Q: What is the target, and where does the binder sit?

A: It is a cytochrome c from Actinomycetota, possibly a single domain. A helical, 91-residue minibinder lies against a site made of helices and neighboring loops. All structures and binding outcomes here are computed rather than measured.

Q: The target sequence is: MPANLSPDAKAGRELAIATGCASCHGSNGQGRVGPKFIGLADSQVLLSDGTTVTADDTYLYESIKNPDAKRRRGATSMMPSFNLSDAEIASIISYIRALKG

The starting binder is: NRQLIRFLEWLVRAEARRHGESVERMLRAGREFVRLLKENGLPLTHRAIGAFIEYAFYGPMTEEDIAEDYLISLEEARRVLRAIERAIAAQ

Modelled complex:
């Protein structure tokens, strides 16, 4: 388990595990068939259409809410959509942000 | 459970290809895992799927590893681990 998670980040990790994020992204965000969460927040992301965006909160929220909208280059097409509240998505983002490279 | 079974099978195919394992053998292991969970009164969940995939493709795990990584009780982790081991050994 990653050290020094805030309560919100811990809740986000629990939710990521319960909803299946960990099956593709690793139980600690280390990456498997899906890309790693480690170092993702505020990094530069190359999208499949050749454009580059910053993985800010808007990008992270949209990726979780609507995973097909802005596909990362090389991403799988199998990231499922989730029926998560805005508060739940915020918790997952807190978790992702806690995972520094 | 049908969507979860399809998700498990998709993951197994993807991971088996990545790791150079027999897709057919690993699919049989995944299906046996699902059968053993049901036989033992354990639900098919994303936690169980994650544990199976991690054990099968990313190294052996103890029951403590499963409990910590997938946030289940040690007792449940022990039962899940036993099902994983039996499913893989049968192939």
């Amino acid at each position: 388990m990653p050290a020094n998670l805030s309560p919100d980040a811990k809740a986000g990790r629990e939710l990521a595990i319960a909803t299946g994020c960990a099956s593709c992204h690793g139980s600690n965000g280390q990456g498997r068939v899906g890309p790693k969460f480690i170092g993702l927040a505020d990094s530069q992301v190359l999208l499949s259409d050749g454009t580059t965006v910053t993985a800010d909160d808007t990008y992270l929220y949209e990726s979780i809410k609507n995973p097909d909208a802005k596909r990362r280059r090389g991403a799988t097409s199998m990231m499922p959509s989730f029926n998560l509240s805005d508060a739940e998505i915020a918790s997952i983002i807190s978790y992702i942000r806690a995972l520094k490279g | 459970n049908r969507q979860l079974i399809r998700f498990l099978e998709w993951l197994v195919r993807a991971e088996a290809r990545r790791h150079g394992e027999s897709v057919e053998r690993m699919l049989r292991a995944g299906r046996e895992f699902v059968r053993l969970l049901k036989e033992n009164g354990l639900p098919l969940t994303h936690r169980a799927i994650g544990a199976f995939i991690e054990y099968a493709f990313y190294g052996p795990m103890t029951e403590e590893d499963i409990a910590e990584d997938y946030l289940i009780s040690l007792e449940e982790a022990r039962r899940v681990l036993r099902a994983i081991e039996r499913a893989i050994a049968a192939q």

How do they meet?

A: The binder's first helix lies across target Ser23, Cys24, Val33 and Met78. Its third reaches target Ala18 through Gly20 and Arg32, while its fourth and the following loop touch Met1, Arg13, Glu14, Ile17 and Ser27. Each round mutates the baseline, meaning the best binder so far.

Q: What is the predicted binding consequence of L44F?

A: None. Neither leucine nor phenylalanine at this binder loop position keeps contact with the target. The baseline stays.

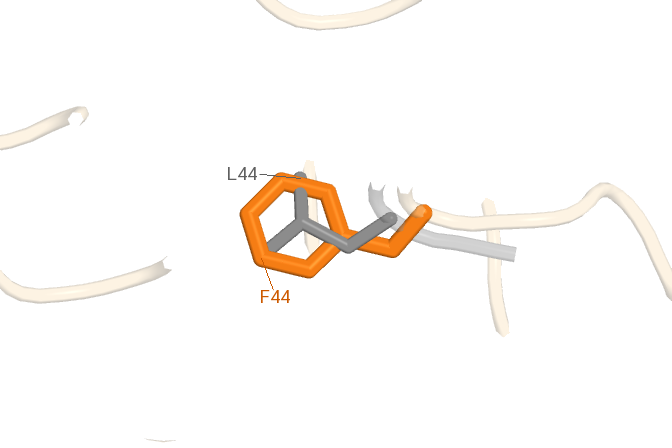
Binder mutation L44F, with the old side chain gray and the new one orange; target residues, blue in close-ups, are too distant to appear. Here and below, any dashes link polar atoms that lie close in one sampled model; the text goes by what most predictions agree on, which may be fewer bonds.

Q: What happens to binding in the W10Y/H46N variant?

A: It likely drops sharply. Binder Trp10, in the first helix, rests on target Val33, Thr76 and Met78. Binder His46, in the third, hydrogen-bonds to the target's Thr19 backbone. The variant cannot be placed reliably, and neither mutation can be blamed alone.

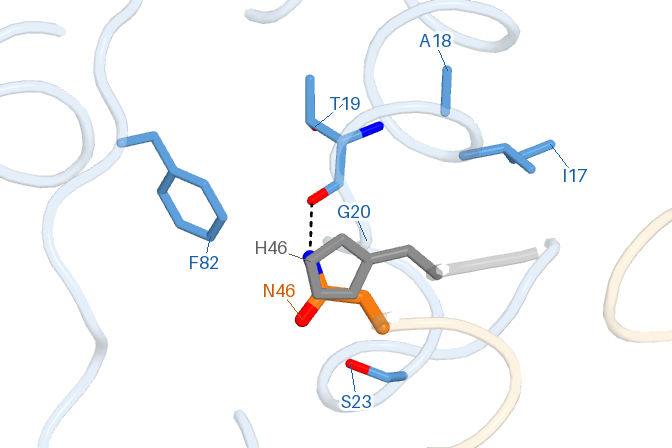
H46N beside target Ala18, Thr19 and Gly20.

Q: Would dropping L42I mean missing a better binder?

A: No, predicted binding is about the same. Neither loop residue holds the target. Binder Trp10 shifts from target Thr76 and Met78 to Ser77, and binder Glu68 loses its hydrogen bond to target Met1, without evident cost. Leucine stays.

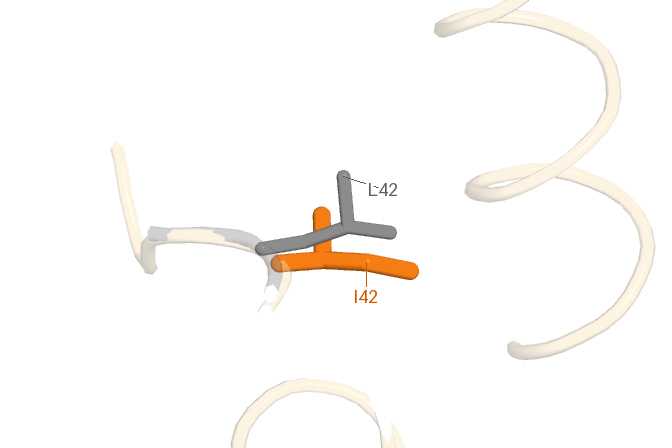
L42I, with no target residue near enough to draw.

Q: What is predicted for R18M/Y70H?

A: Improvement. In the binder's first helix, Met18 touches target Val33 as arginine did, and Trp10 gains contact with target Cys24. In the fourth, His70 only grazes target Ile17 and Ser27, losing tyrosine's hydrogen bond to target Arg32. Uncharged methionine may suit the nonpolar valine better, though this round cannot separate the mutations. Both enter the baseline.

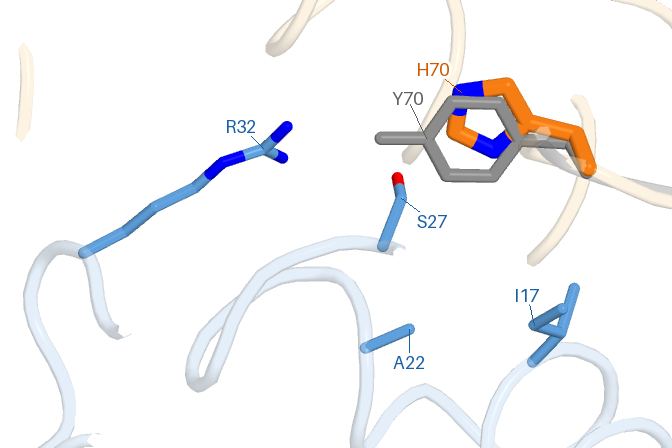
Y70H beside target Ile17, Ser27 and Arg32.

Q: What happens to binding with W10Y/M18R/Y55W?

A: It likely falls steeply. The mutations shrink the ring against target Cys24, restore a charge beside target Val33 and enlarge a third-helix residue that has no lasting target contact. Without a dependable model of the complex, the cause stays open.

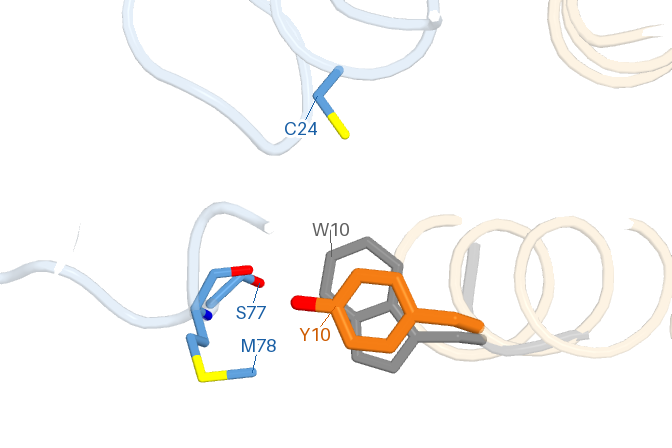
W10Y overlaid on the earlier pose, near target Cys24, Ser77 and Met78.

Q: If I drop W10Y/P43E, do I miss a better binder?

A: No, expected binding is about level. Binder Tyr10 trades tryptophan's contact with target Cys24 for a hydrogen bond to the target's Met78 backbone, perhaps an even exchange. Binder loop position 43 stays out of steady contact. Neither mutation is kept.

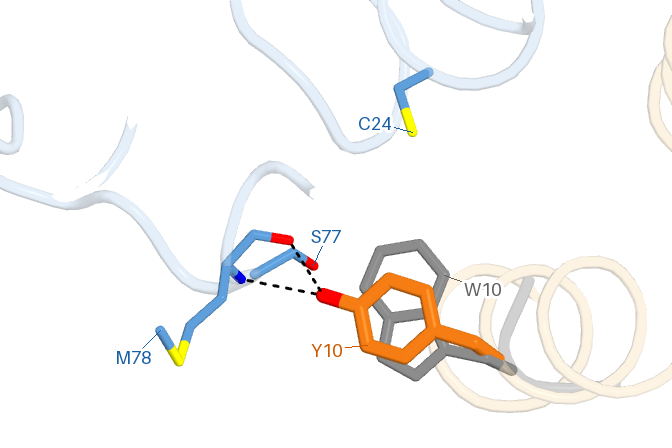
W10Y beside target Cys24, Ser77 and Met78.

Q: Give me a verdict on the predicted effect of R2E/M18R/H70Y.

A: Decline. Binder Tyr70 regains its hydrogen bond to target Arg32, Arg18 still touches target Val33, and Trp10 loses target Cys24. Position 2, in the binder's first helix, has no lasting contact either way. This fits a preference for the Met18 and His70 pair, although R2E could contribute.

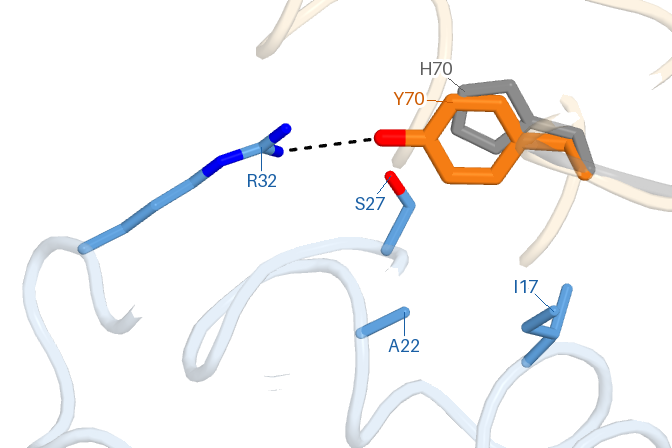
H70Y beside target Ile17, Ser27 and Arg32.

Q: How does binding respond to H46W/D69W/H70I?

A: It likely goes far down, and no reliable pose emerges. Binder His46 fits against target Ala18 through Gly20, and fourth-helix Asp69 against target Ser27. Tryptophans may be too bulky for those places, but their effects cannot be separated from replacing the binder's lightly engaged His70.

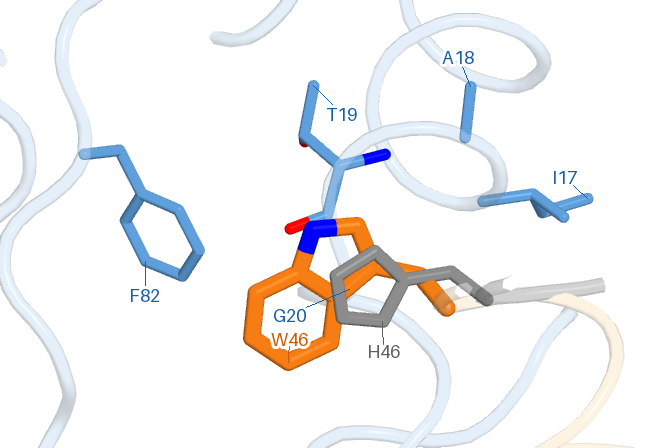
H46W beside target Ala18, Thr19 and Gly20.

Q: Would dropping W10Y/L11V/H46N mean missing a better binder?

A: Yes, keep it; it is predicted to bind better. Binder Tyr10 hydrogen-bonds to the target's Met78 backbone and leans on its Pro80. Binder Val11 touches target Ser23 as well as Cys24. The amide of binder Asn46 suits exposed backbone, and the residue bonds to both target Ala18 and Thr19, where histidine bonded only to Thr19. Elsewhere, binder Asp69 gains a backbone hydrogen bond to target Ser27, while binder Glu68 loses one to target Arg13.

All three join the baseline. Since W10Y/H46N fares badly in the starting binder, its effect seems to depend on Val11, the Met18 and His70 background, or both.

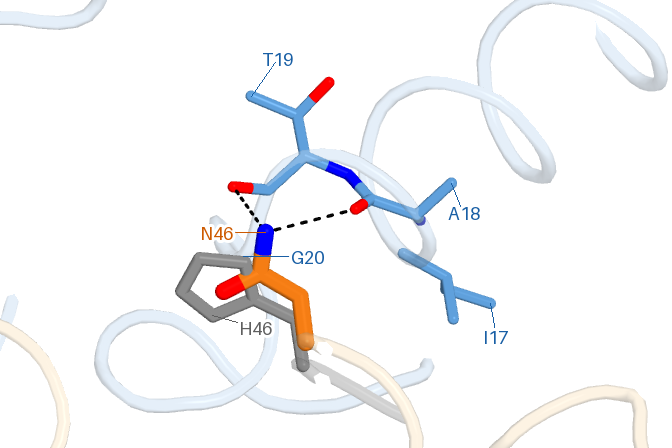
H46N beside target Ile17, Ala18, Thr19 and Gly20.

Q: What is predicted for M18R alone?

A: Decline, and a large one. Binder Met18 now touches target Arg32 and Val33, whereas arginine keeps only Val33. Binder Glu15 gains a hydrogen bond to that valine's backbone, but binder Asp69 loses its bond to target Ser27. This round isolates methionine's value, perhaps because it avoids a positive charge near target Arg32.

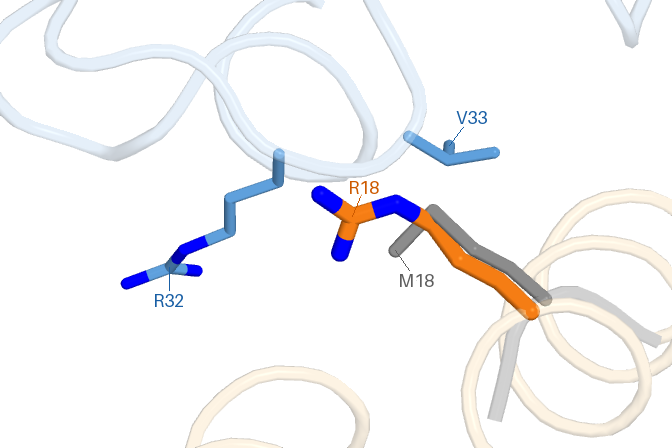
M18R beside target Arg32 and Val33.

Q: What happens to binding with L71Y?

A: It likely weakens greatly. Binder Leu71, in the loop after the fourth helix, nestles against target Glu14 and Ile17. A larger, rigid ring may not fit there, though the variant's placement is uncertain.

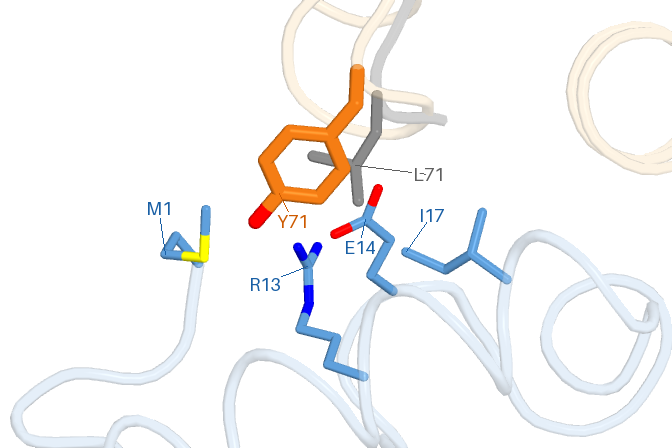
L71Y overlaid on the earlier pose, near target Met1, Arg13, Glu14 and Ile17.

Q: If I drop E54S, do I miss a better binder?

A: Yes, predicted binding improves. Glu54, in the binder's third helix, forms a salt bridge with target Arg32, and serine replaces it with a hydrogen bond. A short polar group may hold that arginine with less crowding or a lower cost of shedding water. Ser54 joins the baseline.

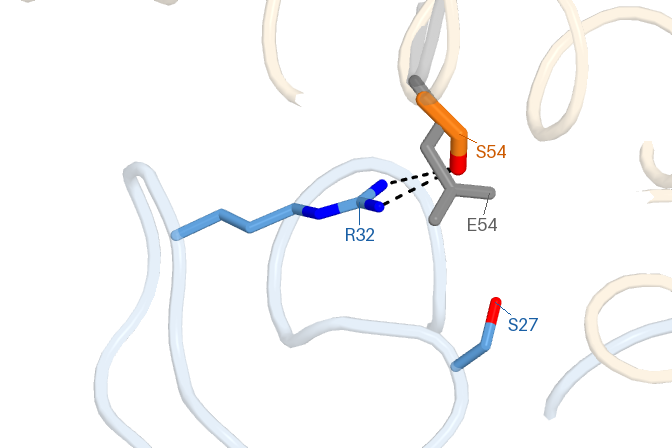
E54S beside target Ser27 and Arg32.

Q: Which word describes the predicted effect of E15D/R47Y/D69E?

A: Decline, a steep one. In the baseline, binder Glu15 touches target Val33, Arg47 touches target Ala18, and Asp69 bonds to target Ser27. Contacts on three helices are altered together, and the variant has no trustworthy pose to show which matters.

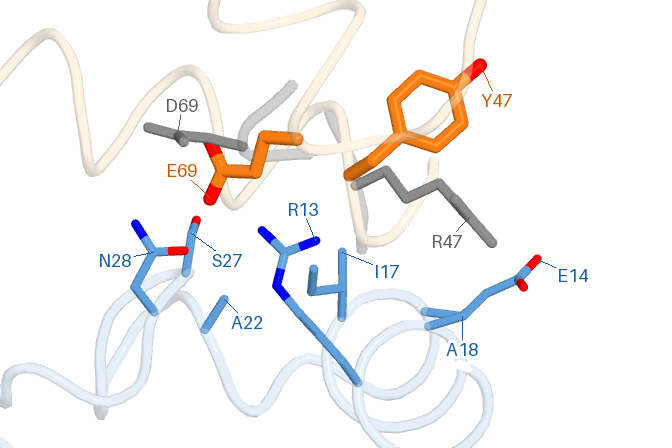
D69E and R47Y overlaid on the earlier pose, near target Ile17, Ala18, Ser27 and Asn28.

Q: What does A14F do to binding?

A: It likely lowers it sharply. Binder Ala14, in the first helix, sits against target Val33. A phenyl ring probably prevents such a close approach, although the complex cannot be modelled confidently.

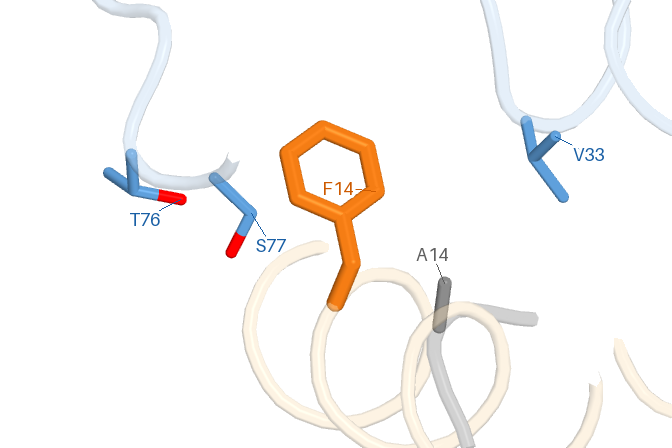
A14F beside target Val33, Thr76 and Ser77.

Q: Would dropping E15D mean missing a better binder?

A: No, drop it; expected binding is far worse, with no settled pose. Aspartate keeps the charge of binder Glu15 but is one carbon shorter, suggesting that reach toward target Val33 matters. Aspartate also tends to support a helix less well.

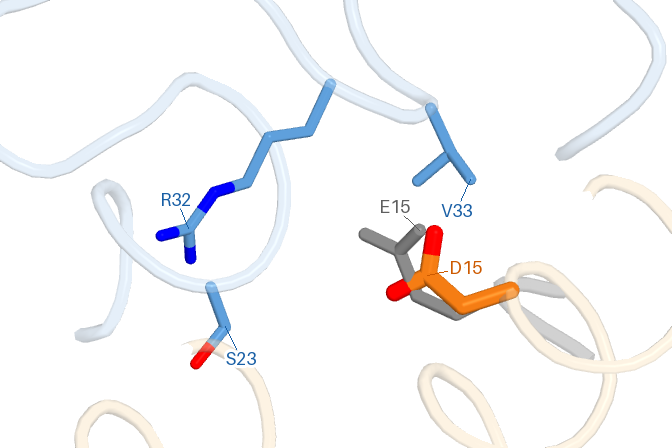
E15D overlaid on the earlier pose, near target Ser23, Arg32 and Val33.

Q: What is predicted for L71N?

A: Decline, by a wide margin. Binder Asn71 only brushes target Glu14 and Ile17, where leucine fits closely. Together with L71Y, this suggests the spot needs both leucine's shape and its nonpolar surface.

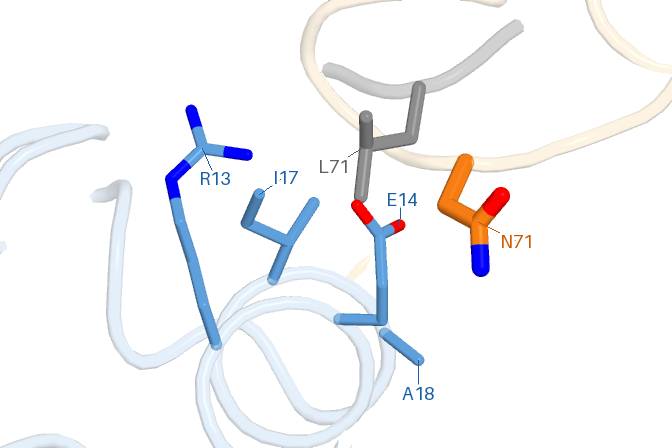
L71N beside target Arg13, Glu14, Ile17 and Ala18.

Q: What happens to binding with Y58I?

A: It likely drops a long way, and the binder's placement becomes uncertain. Binder Tyr58, in the third helix, lies against target Arg32. Aromatic rings pair well with arginine's flat, charged end, and isoleucine probably cannot substitute.

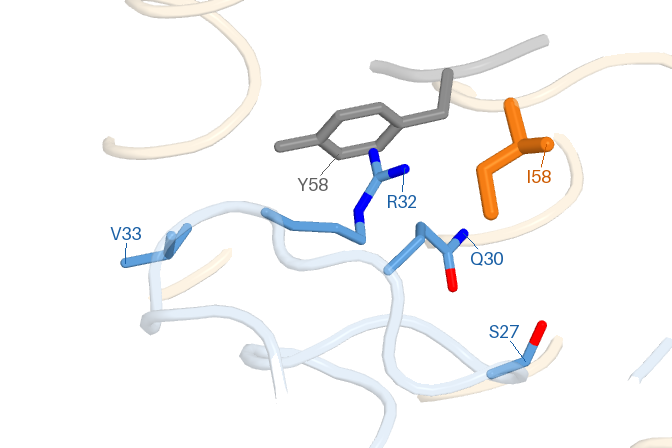
Y58I beside target Ser27, Gln30, Arg32 and Val33.

Q: Which design is best overall?

A: The one carrying W10Y/L11V/R18M/H46N/E54S/Y70H, which has a confidently modelled interface and is predicted to bind far better than the start.

Its sequence is: NRQLIRFLEYVVRAEARMHGESVERMLRAGREFVRLLKENGLPLTNRAIGAFISYAFYGPMTEEDIAEDHLISLEEARRVLRAIERAIAAQ

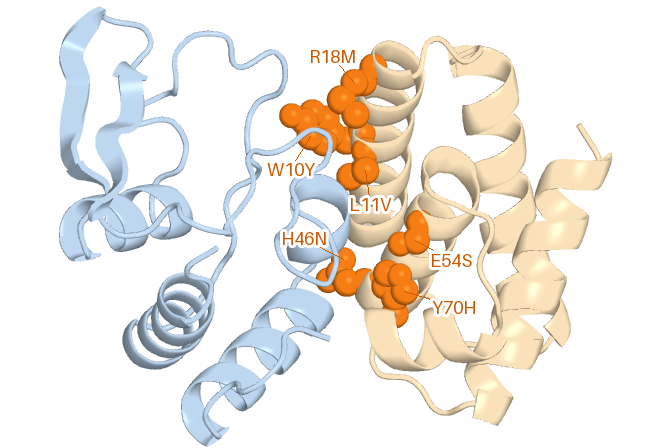
The final complex, with the target pale blue, the binder pale orange and side chains that differ from the start as orange spheres.

Q: What does this target want from a binder?

A: Around target Arg32 and Val33, the predictions favor a binder with small Ala14, long Glu15, uncharged Met18, short polar Ser54 and aromatic Tyr58. Against target Glu14 and Ile17, they favor the binder's nonpolar Leu71. Single mutations support each of these.

They also favor binder Tyr10 and Asn46 bonding to target backbone, with compact Val11 against target Ser23 and Cys24, though only as a group. They argue against bulk at binder position 14, aspartate at 15, arginine at 18, losing the ring at 58, and tyrosine or asparagine at 71.